Side-chain swaps in a minibinder against a cis-CaaD-like tautomerase domain protein

The surface covered by this binder was mostly helical, a patch of small and aliphatic side chains with charged and polar residues around it. It belongs to a tautomerase cis-CaaD-like domain-containing protein from Opisthokonta, and the binder was a helical miniprotein of 76 residues. However plausible they look, the structures and binding effects here are all predictions, not measurements.

Target sequence: MPLHRLFVPPTLYSDQDRKDIAAAITAIYISLKLPPFYVVVLFIDVPVTHYFVSGRNNDKFLRIGIEHIARQFSNEAAKRGFMDRYEAVLAPWTKDRGIDWEVQLTEDDRNLWNENGMSPPLPGTDDEELWRIQNKAVPYGSYKF

Starting binder sequence: NLARLYRKYGKDYREFLEEKGKNFSLDEIEKQLDQYDEKSLFMAFSVILQNIPDMDPKERKRGFDVFDKVVKKIEQ

Structure prediction before any mutation:
């Protein structure tokens, strides 16, 4: 499950921007062969009077927190490669908008993760492919019985 | 290479989806894939991606097969 929390001043992105950002983020993971429904993107509006950077209110700052569970990075180069790709994909809404922003990613324990009440199938298995094709967490293995 | 295409064609991507991306054929994309220029590859990538969540499982499996070919071509 990739979870992307985007903490935004309410005026930073239009409804269309939000749709486009969510699609661009999802595309990264579809290209990595994750089930599309694993990708969750949340825009969390933070009123400017509650948004502080360097101890000051800021209406031109984006904070992105990412959690990965379904996949783990093999090495430090893979981590940097993903972060660089993420930045380049989101550049139309970050660098190109002349804002400041921060992206931080955490890798989580997959044994503390359920989809529709089930422990998800391991990467590269036929059961993960079933979930990918169905675009839904469906009973598999012992969950079928 | 995907990151670079988003930077280069990101504006065209939205305009394309509004004008032409609503009517596409996976079979036509697959047939034409080797003749696509860089912009057409990105448009095909974007159109398939936009529609994958709404496909039924059979069409989605076909959509993924074509999508993978497009991505492979982009990364050449």
């Amino acid at each position: 499950m990739p979870l992307h929390r985007l903490f935004v001043p309410p005026t930073l992105y239009s409804d269309q921007d939000r749709k486009d950002i969510a699609a661009a983020i999802t595309a990264i993971y579809i290209s990595l062969k994750l089930p599309p429904f694993y990708v969750v993107v949340l825009f969390i509006d933070v009123p400017v009077t509650h948004y502080f950077v360097s101890g000051r209110n800021n209406d031109k700052f984006l904070r992105i927190g990412i959690e990965h569970i379904a996949r783990q990075f093999s090495n430090e180069a893979a981590k940097r490669g993903f972060m660089d790709r993420y930045e380049a994909v989101l550049a139309p809404w970050t660098k190109d908008r002349g804002i400041d922003w921060e992206v931080q990613l955490t890798e989580d324990d997959r044994n503390l993760w359920n989809e529709n009440g089930m422990s998800p199938p391991l990467p590269g298995t036929d059961d993960e492919e079933l979930w990918r094709i169905q675009n839904k967490a469906v009973p598999y293995g012992s969950y079928k019985f | 290479n995907l990151a670079r295409l988003y930077r280069k064609y990101g504006k065209d991507y939205r305009e394309f989806l509004e004008e032409k991306g609503k009517n596409f054929s996976l079979d036509e994309i697959e047939k034409q894939l080797d003749q696509y220029d860089e912009k057409s590859l990105f448009m095909a990538f974007s159109v398939i991606l936009q529609n994958i969540p709404d496909m039924d499982p059979k069409e989605r499996k076909r959509g993924f097969d074509v999508f993978d070919k497009v991505v492979k071509k982009i990364e050449q």

In the starting model, the binder's first helix set A3 against target A88 and V89 and Y6 against target A24, while R7 and R14 formed salt bridges with target D96 and D20, respectively. F45, on the third helix, rested on target A27. Along the fourth helix, P57, R60 and K61 met the target stretch from I133 to N135, F64 and F67 lay over target I30, and D68 paired with target K33. Each variant was built on the running best, initially this design, and judged against it.

With the running best as the baseline, R60→V together with D68→R sharply lowered predicted affinity. Binder R60 had hydrogen-bonded to the backbone of target I133 and Q134 and leaned on N135, while binder D68 had formed the salt bridge with target K33. The variant could not be placed reliably, so there were no new contacts to read. A valine side chain cannot donate hydrogen bonds, and an arginine near K33 would bring like charges together. Either could have hurt, and neither was kept.

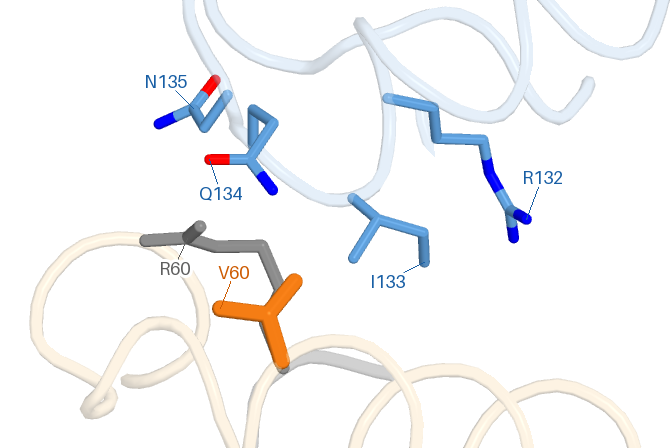
R60→V, with the variant laid onto the earlier pose, showing the old side chain in gray, the new one in orange and target R132, I133, Q134 and N135 in blue. These views use one predicted model apiece and draw its polar contacts as dashes; the text counts only contacts that most of the models share.

In our calculations, I52→V on the third helix was predicted to leave binding about unchanged. The isoleucine had only grazed target P36, and valine did the same, so the missing carbon probably contributed little. The salt bridge from binder D68 to target K33 also disappeared without evident cost, suggesting that it was no mainstay. The running best kept I52.

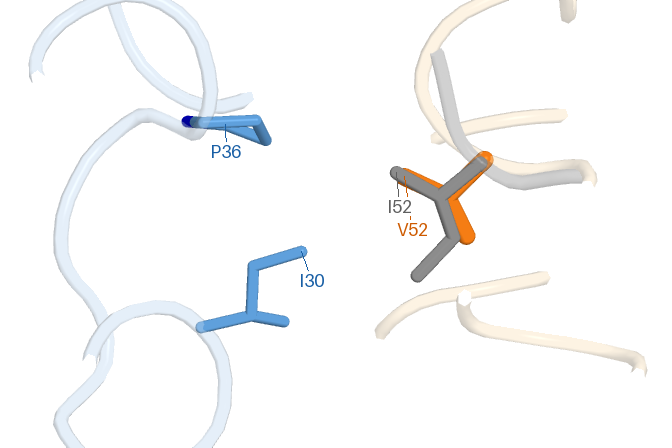
I52→V beside target I30 and P36.

The paired swaps Y6→I and F64→S severely compromised modelled affinity. Binder Y6 had rested on target A24, and F64 had nestled among target I30, P36, R132 and I133. With both rings gone, no dependable binding arrangement emerged. A small, polar serine would leave the largely nonpolar site around F64 uncovered, though the simultaneous loss of the tyrosine prevented assigning blame. The pair was dropped.

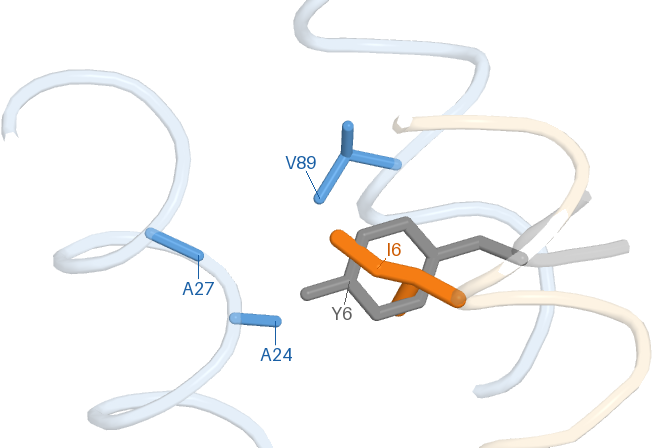
Y6→I with target A24, A27 and V89.

With P57→A on the fourth helix, the binder was expected to grip the target about as well as before. Proline had sat against target Q134, whereas alanine only brushed I133 and Q134. The first helix also traded contacts, with binder L2 and A3 reaching target R85 while Y6 left target A24 and R7 lost its salt bridge to target D96. The proline ring seemed dispensable, but the swap offered no advantage and was not retained.

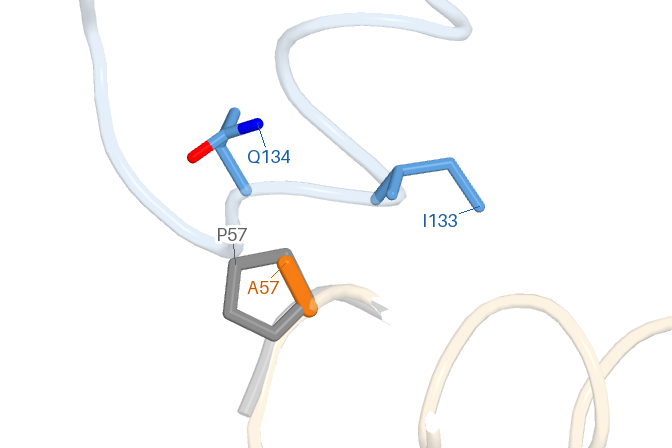
P57→A next to target I133 and Q134.

Relative to the running best, F64→E greatly lowered computed affinity. The phenyl ring had lain against target I30, P36, R132 and I133, and the glutamate variant had no trustworthy position on the target. This single swap showed how much the model depended on residue 64. A carboxylate is costly to strip of water and would probably be a poor substitute for a ring among those hydrocarbon surfaces. F64 stayed.

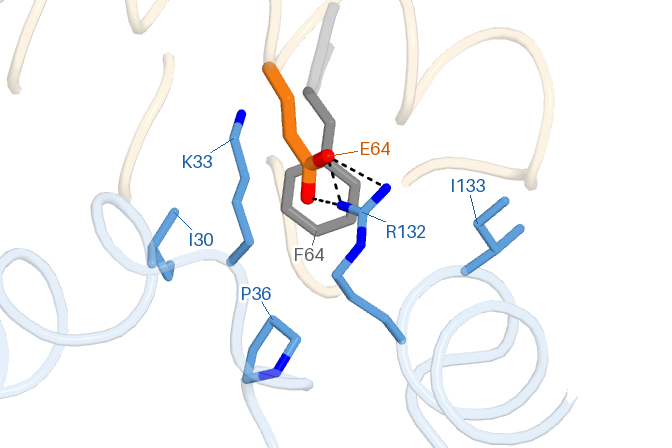
F64→E among target I30, K33, P36, R132 and I133.

In our screen, R60→Y was predicted to weaken binding drastically. Arginine had reached the backbone of target I133 and Q134, and with tyrosine the placement of the binder became uncertain. Bulk alone was evidently insufficient. The likely requirement was a flexible chain ending in several hydrogen-bond donors, which neither tyrosine nor the earlier valine supplies. The arginine was retained.

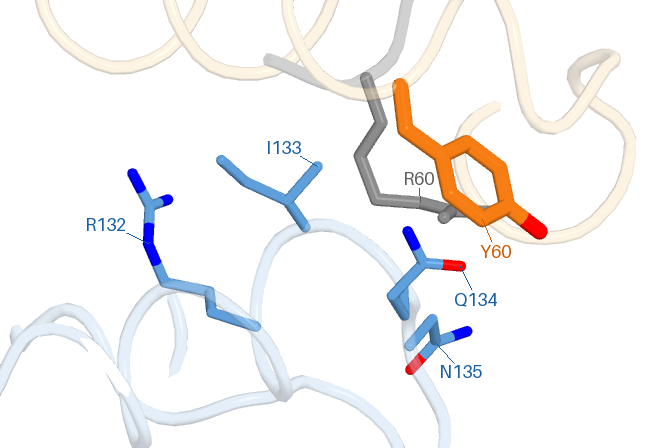
R60→Y alongside target R132, I133, Q134 and N135.

The combination of Y6→W and F64→E badly compromised predicted affinity. The original residues had touched target A24 and the site around target I30 and P36, respectively, and their replacements gave no reliable complex. Since F64→E had been highly damaging alone, the result said little about tryptophan at position 6. The starting design remained the running best.

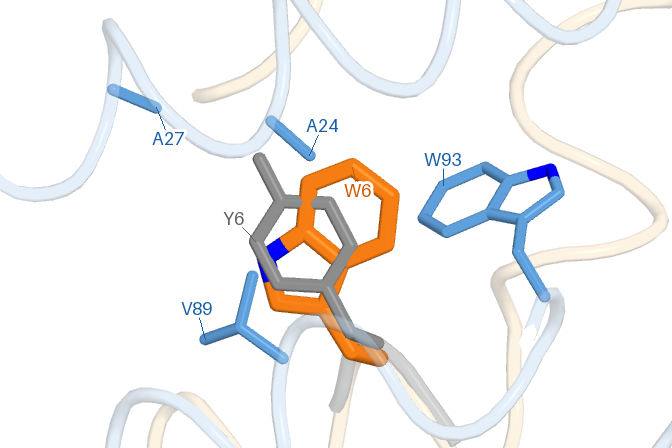
Y6→W, with the variant laid onto the earlier pose, near target A24, A27, V89 and W93.

With Y13→H on the first helix, the binder was predicted to grip the target better. Tyrosine had made no persistent contact, while histidine came lightly against target D20, already the partner of binder R14. A compact imidazole able to donate a hydrogen bond is a reasonable neighbor for a carboxylate, although so faint a contact explained the gain only tentatively. This variant became the running best.

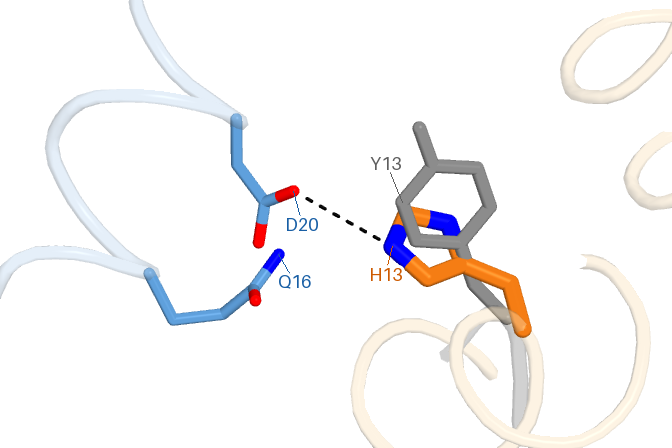
Y13→H near target Q16 and D20, with the old binder laid onto the new pose.

Against that new baseline, A3→E lowered modelled affinity. In the running best, binder A3 now sat against target P92. Glutamate instead skimmed target R85 and A88 without forming a salt bridge, and binder R7 lost its hold on target P92 and D96. New contacts from binder Y6 to target V89 and binder L49 to target I30 did not compensate. A small side chain here may have helped the first helix seat itself, and alanine stayed.

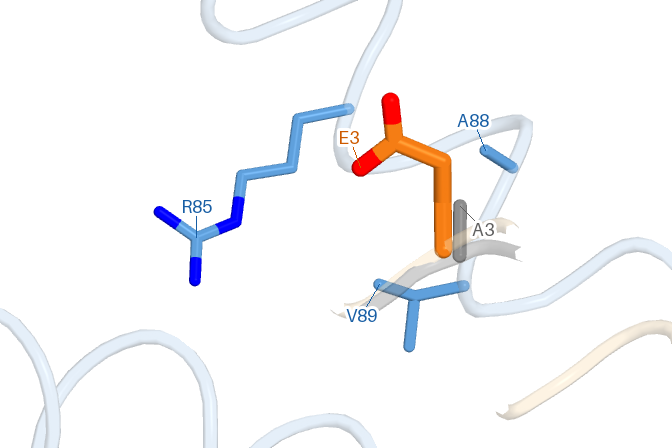
A3→E near target R85, A88 and V89, with the old binder laid onto the new pose.

In the calculations, F64→V was predicted to weaken binding greatly. Where phenylalanine had spanned target I30, P36, R132 and I133, valine left the binder without a credible placement. Valine is nonpolar, so unwelcome charge could not account for every failure at this position. Taken with glutamate and serine, it suggested that the site needed the reach and broad face of the ring. The swap was discarded.

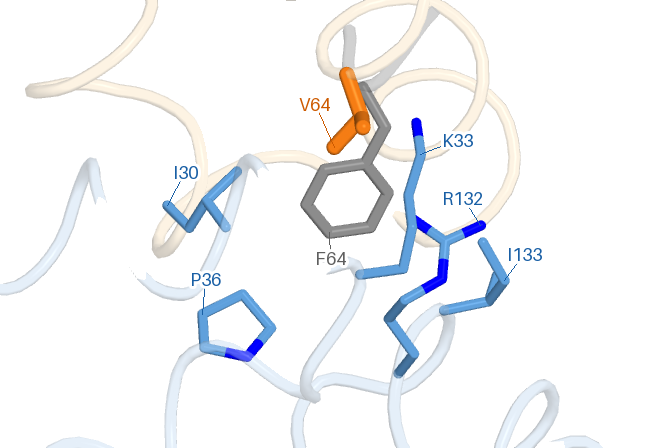
F64→V among target I30, K33, P36, R132 and I133.

The I52→W swap compromised computed affinity. Isoleucine had made only glancing contact with target I30 and P36, whereas tryptophan pressed against both and reached N135. Binder K61 also gained a salt bridge with target E129. These added contacts did not explain the loss. Perhaps the indole crowded a region already served by binder F64 and R60, which would fit the tolerance of the smaller valine. I52 was kept.

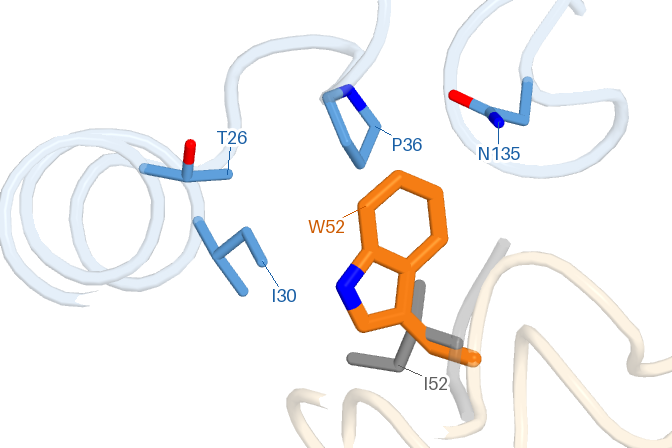
I52→W with target T26, I30, P36 and N135.

With N1→W at its amino terminus, the binder was expected to grip the target worse. Neither asparagine nor tryptophan held a lasting contact from this loop position, although binder L2 and A3 gained contact with target V89. The structure offered no clear cause for the decline, and the running best was unchanged.

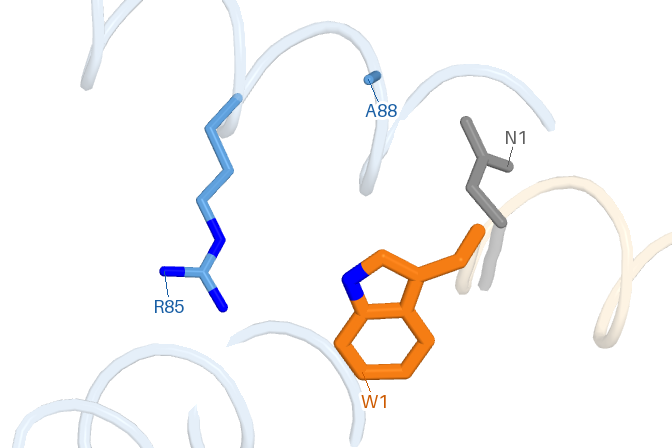
N1→W shown with target R85 and A88.

Compared with the running best, A3→S plus R7→E lowered predicted affinity. The binder shifted on the target. Residue 3 moved from target P92 to R85, and residue 7 gave up P92 and its salt bridge with D96 to lie on A88. Binder Y6 left target A24 and W93 for V89, while binder L49 moved from target A23 to I30. Repulsion between the new glutamate and target D96 was a plausible contributor, but the serine's share could not be separated, and the P57→A variant had lost that bridge without evident cost. Neither swap went forward.

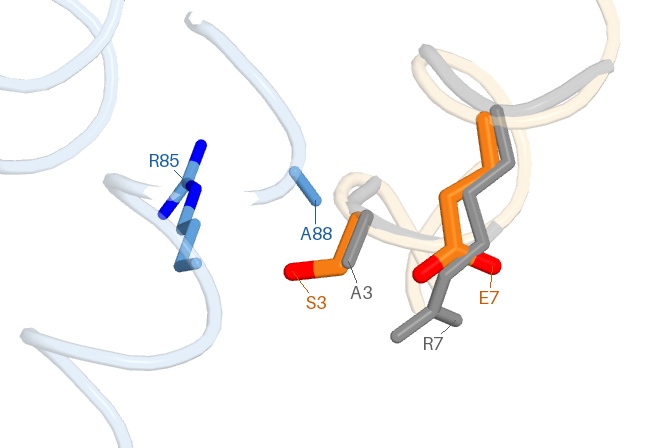
R7→E and A3→S near target R85 and A88, with the old binder laid onto the new pose.

In our screen, K61→L on the fourth helix was predicted to strengthen binding. Both side chains lay against target I133, but leucine offered a branched hydrocarbon surface with no charge to keep solvated, probably a better match for an isoleucine. Elsewhere, binder Y6 gained contact with target D20, and binder F64 ceased to rest on I133. The new running best carried both H13 and L61.

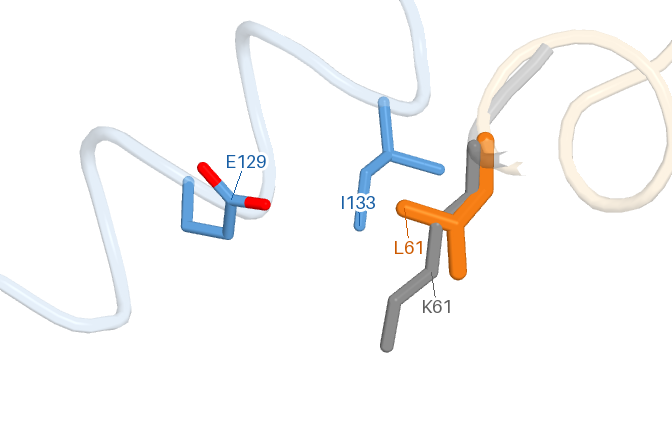
K61→L beside target E129 and I133.

The swaps Y36→L and V71→Y together boosted modelled affinity. Binder position 36, in a loop, had no stable contact with the target before or after. On the fourth helix, V71 had scarcely reached target S31, whereas tyrosine lay across A27 and S31 and hydrogen-bonded to R85. Binder F67 also gained contact with target A27. A ring covering small residues while offering its hydroxyl to a polar neighbor made chemical sense, but neither swap was tried alone, so the credit remained with the pair. Both entered the running best.

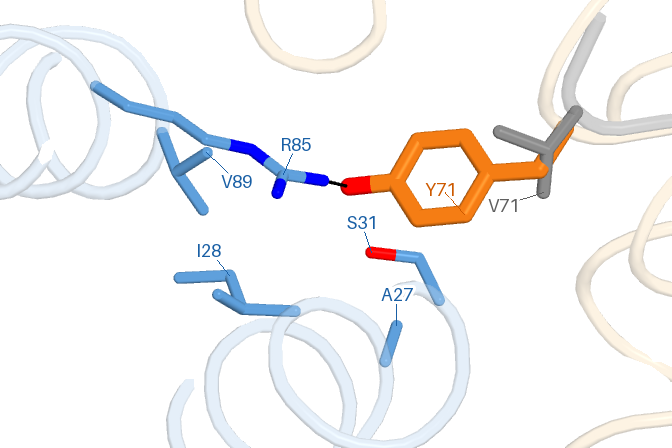
V71→Y with target A27, I28, S31, R85 and V89.

With R14→Y and D68→Q, the binder was predicted to hold the target less well. Binder R14 had leaned on target Q16 and formed a salt bridge with D20. Tyrosine kept Q16 and added K19 but lost the bridge. Binder D68, by then only just in reach of target K33, became a glutamine that touched target S31 and hydrogen-bonded to its backbone. Losing the charge pair may have outweighed those additions, though the two effects were not separated. Both swaps were set aside.

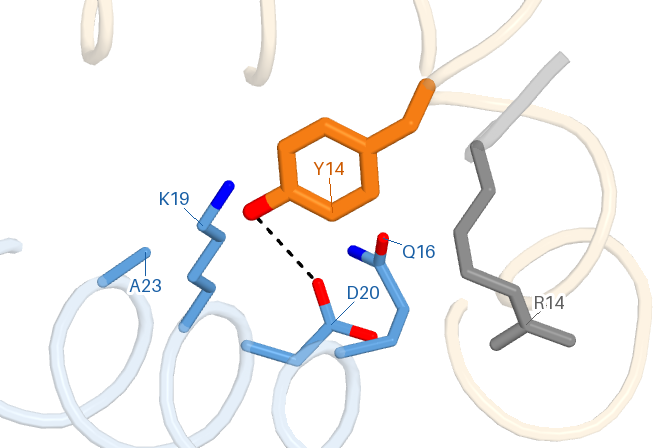
R14→Y near target Q16, K19, D20 and A23.

With the running best as the baseline, H13→R and L49→E steeply lowered computed affinity. Binder H13 had by this stage been hydrogen-bonding to target D20, and arginine made a salt bridge there instead. On the third helix, glutamate took leucine's place against target A23 and A27. Binder A3, Y6 and F67 lost their contacts with target P92, D20 and A27, respectively, although A3 picked up A88 and F67 picked up S31. A charge held against alanine methyl groups seemed the likelier liability, but the arginine could not be cleared. Neither was adopted.

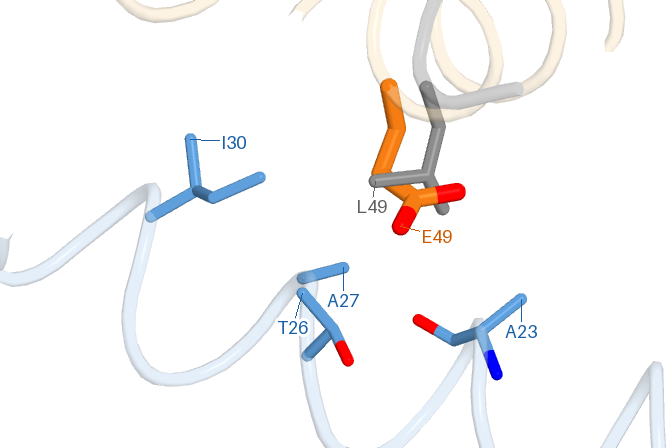
L49→E with target A23, T26, A27 and I30.

The best design overall carried Y13→H, Y36→L, K61→L and V71→Y. It was predicted to bind far better than the starting design, and its interface was modelled with confidence.

Final binder sequence: NLARLYRKYGKDHREFLEEKGKNFSLDEIEKQLDQLDEKSLFMAFSVILQNIPDMDPKERLRGFDVFDKVYKKIEQ

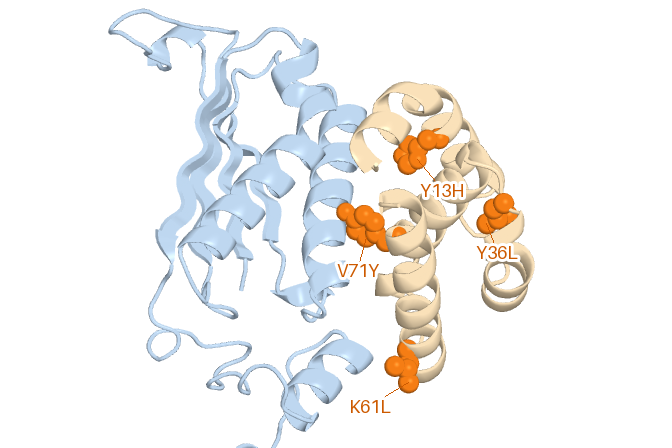
The whole final complex, with the target in pale blue, the binder in pale orange and the side chains that differ from the start as orange spheres.

Above all, the predictions favored keeping two anchors on the binder's fourth helix: a broad aromatic ring at 64 against target I30, P36 and R132, and an arginine at 60 bonding to the backbone of target I133 and Q134. Around them, they preferred leucine to lysine at 61, against target I133. The best model covered target A23, A27 and I30 with nonpolar side chains at binder positions 45, 49 and 67. It also had a tyrosine at 71 reaching target S31 and R85, a choice supported only in combination with L36.

On the first helix, the favored arrangement had a small alanine at 3 by target P92, the Y6 ring against target A24, P92 and W93, and partners for the target's acids: R7 for D96, and H13 and R14 for D20. The predictions argued against shrinking or charging position 64, replacing R60, putting glutamate at 3, or adding tryptophan at 1 or 52. From paired swaps only, they also cautioned against acids at 7 and 49 and against removing the charge at 14. Extra contacts alone did not ensure better predicted binding.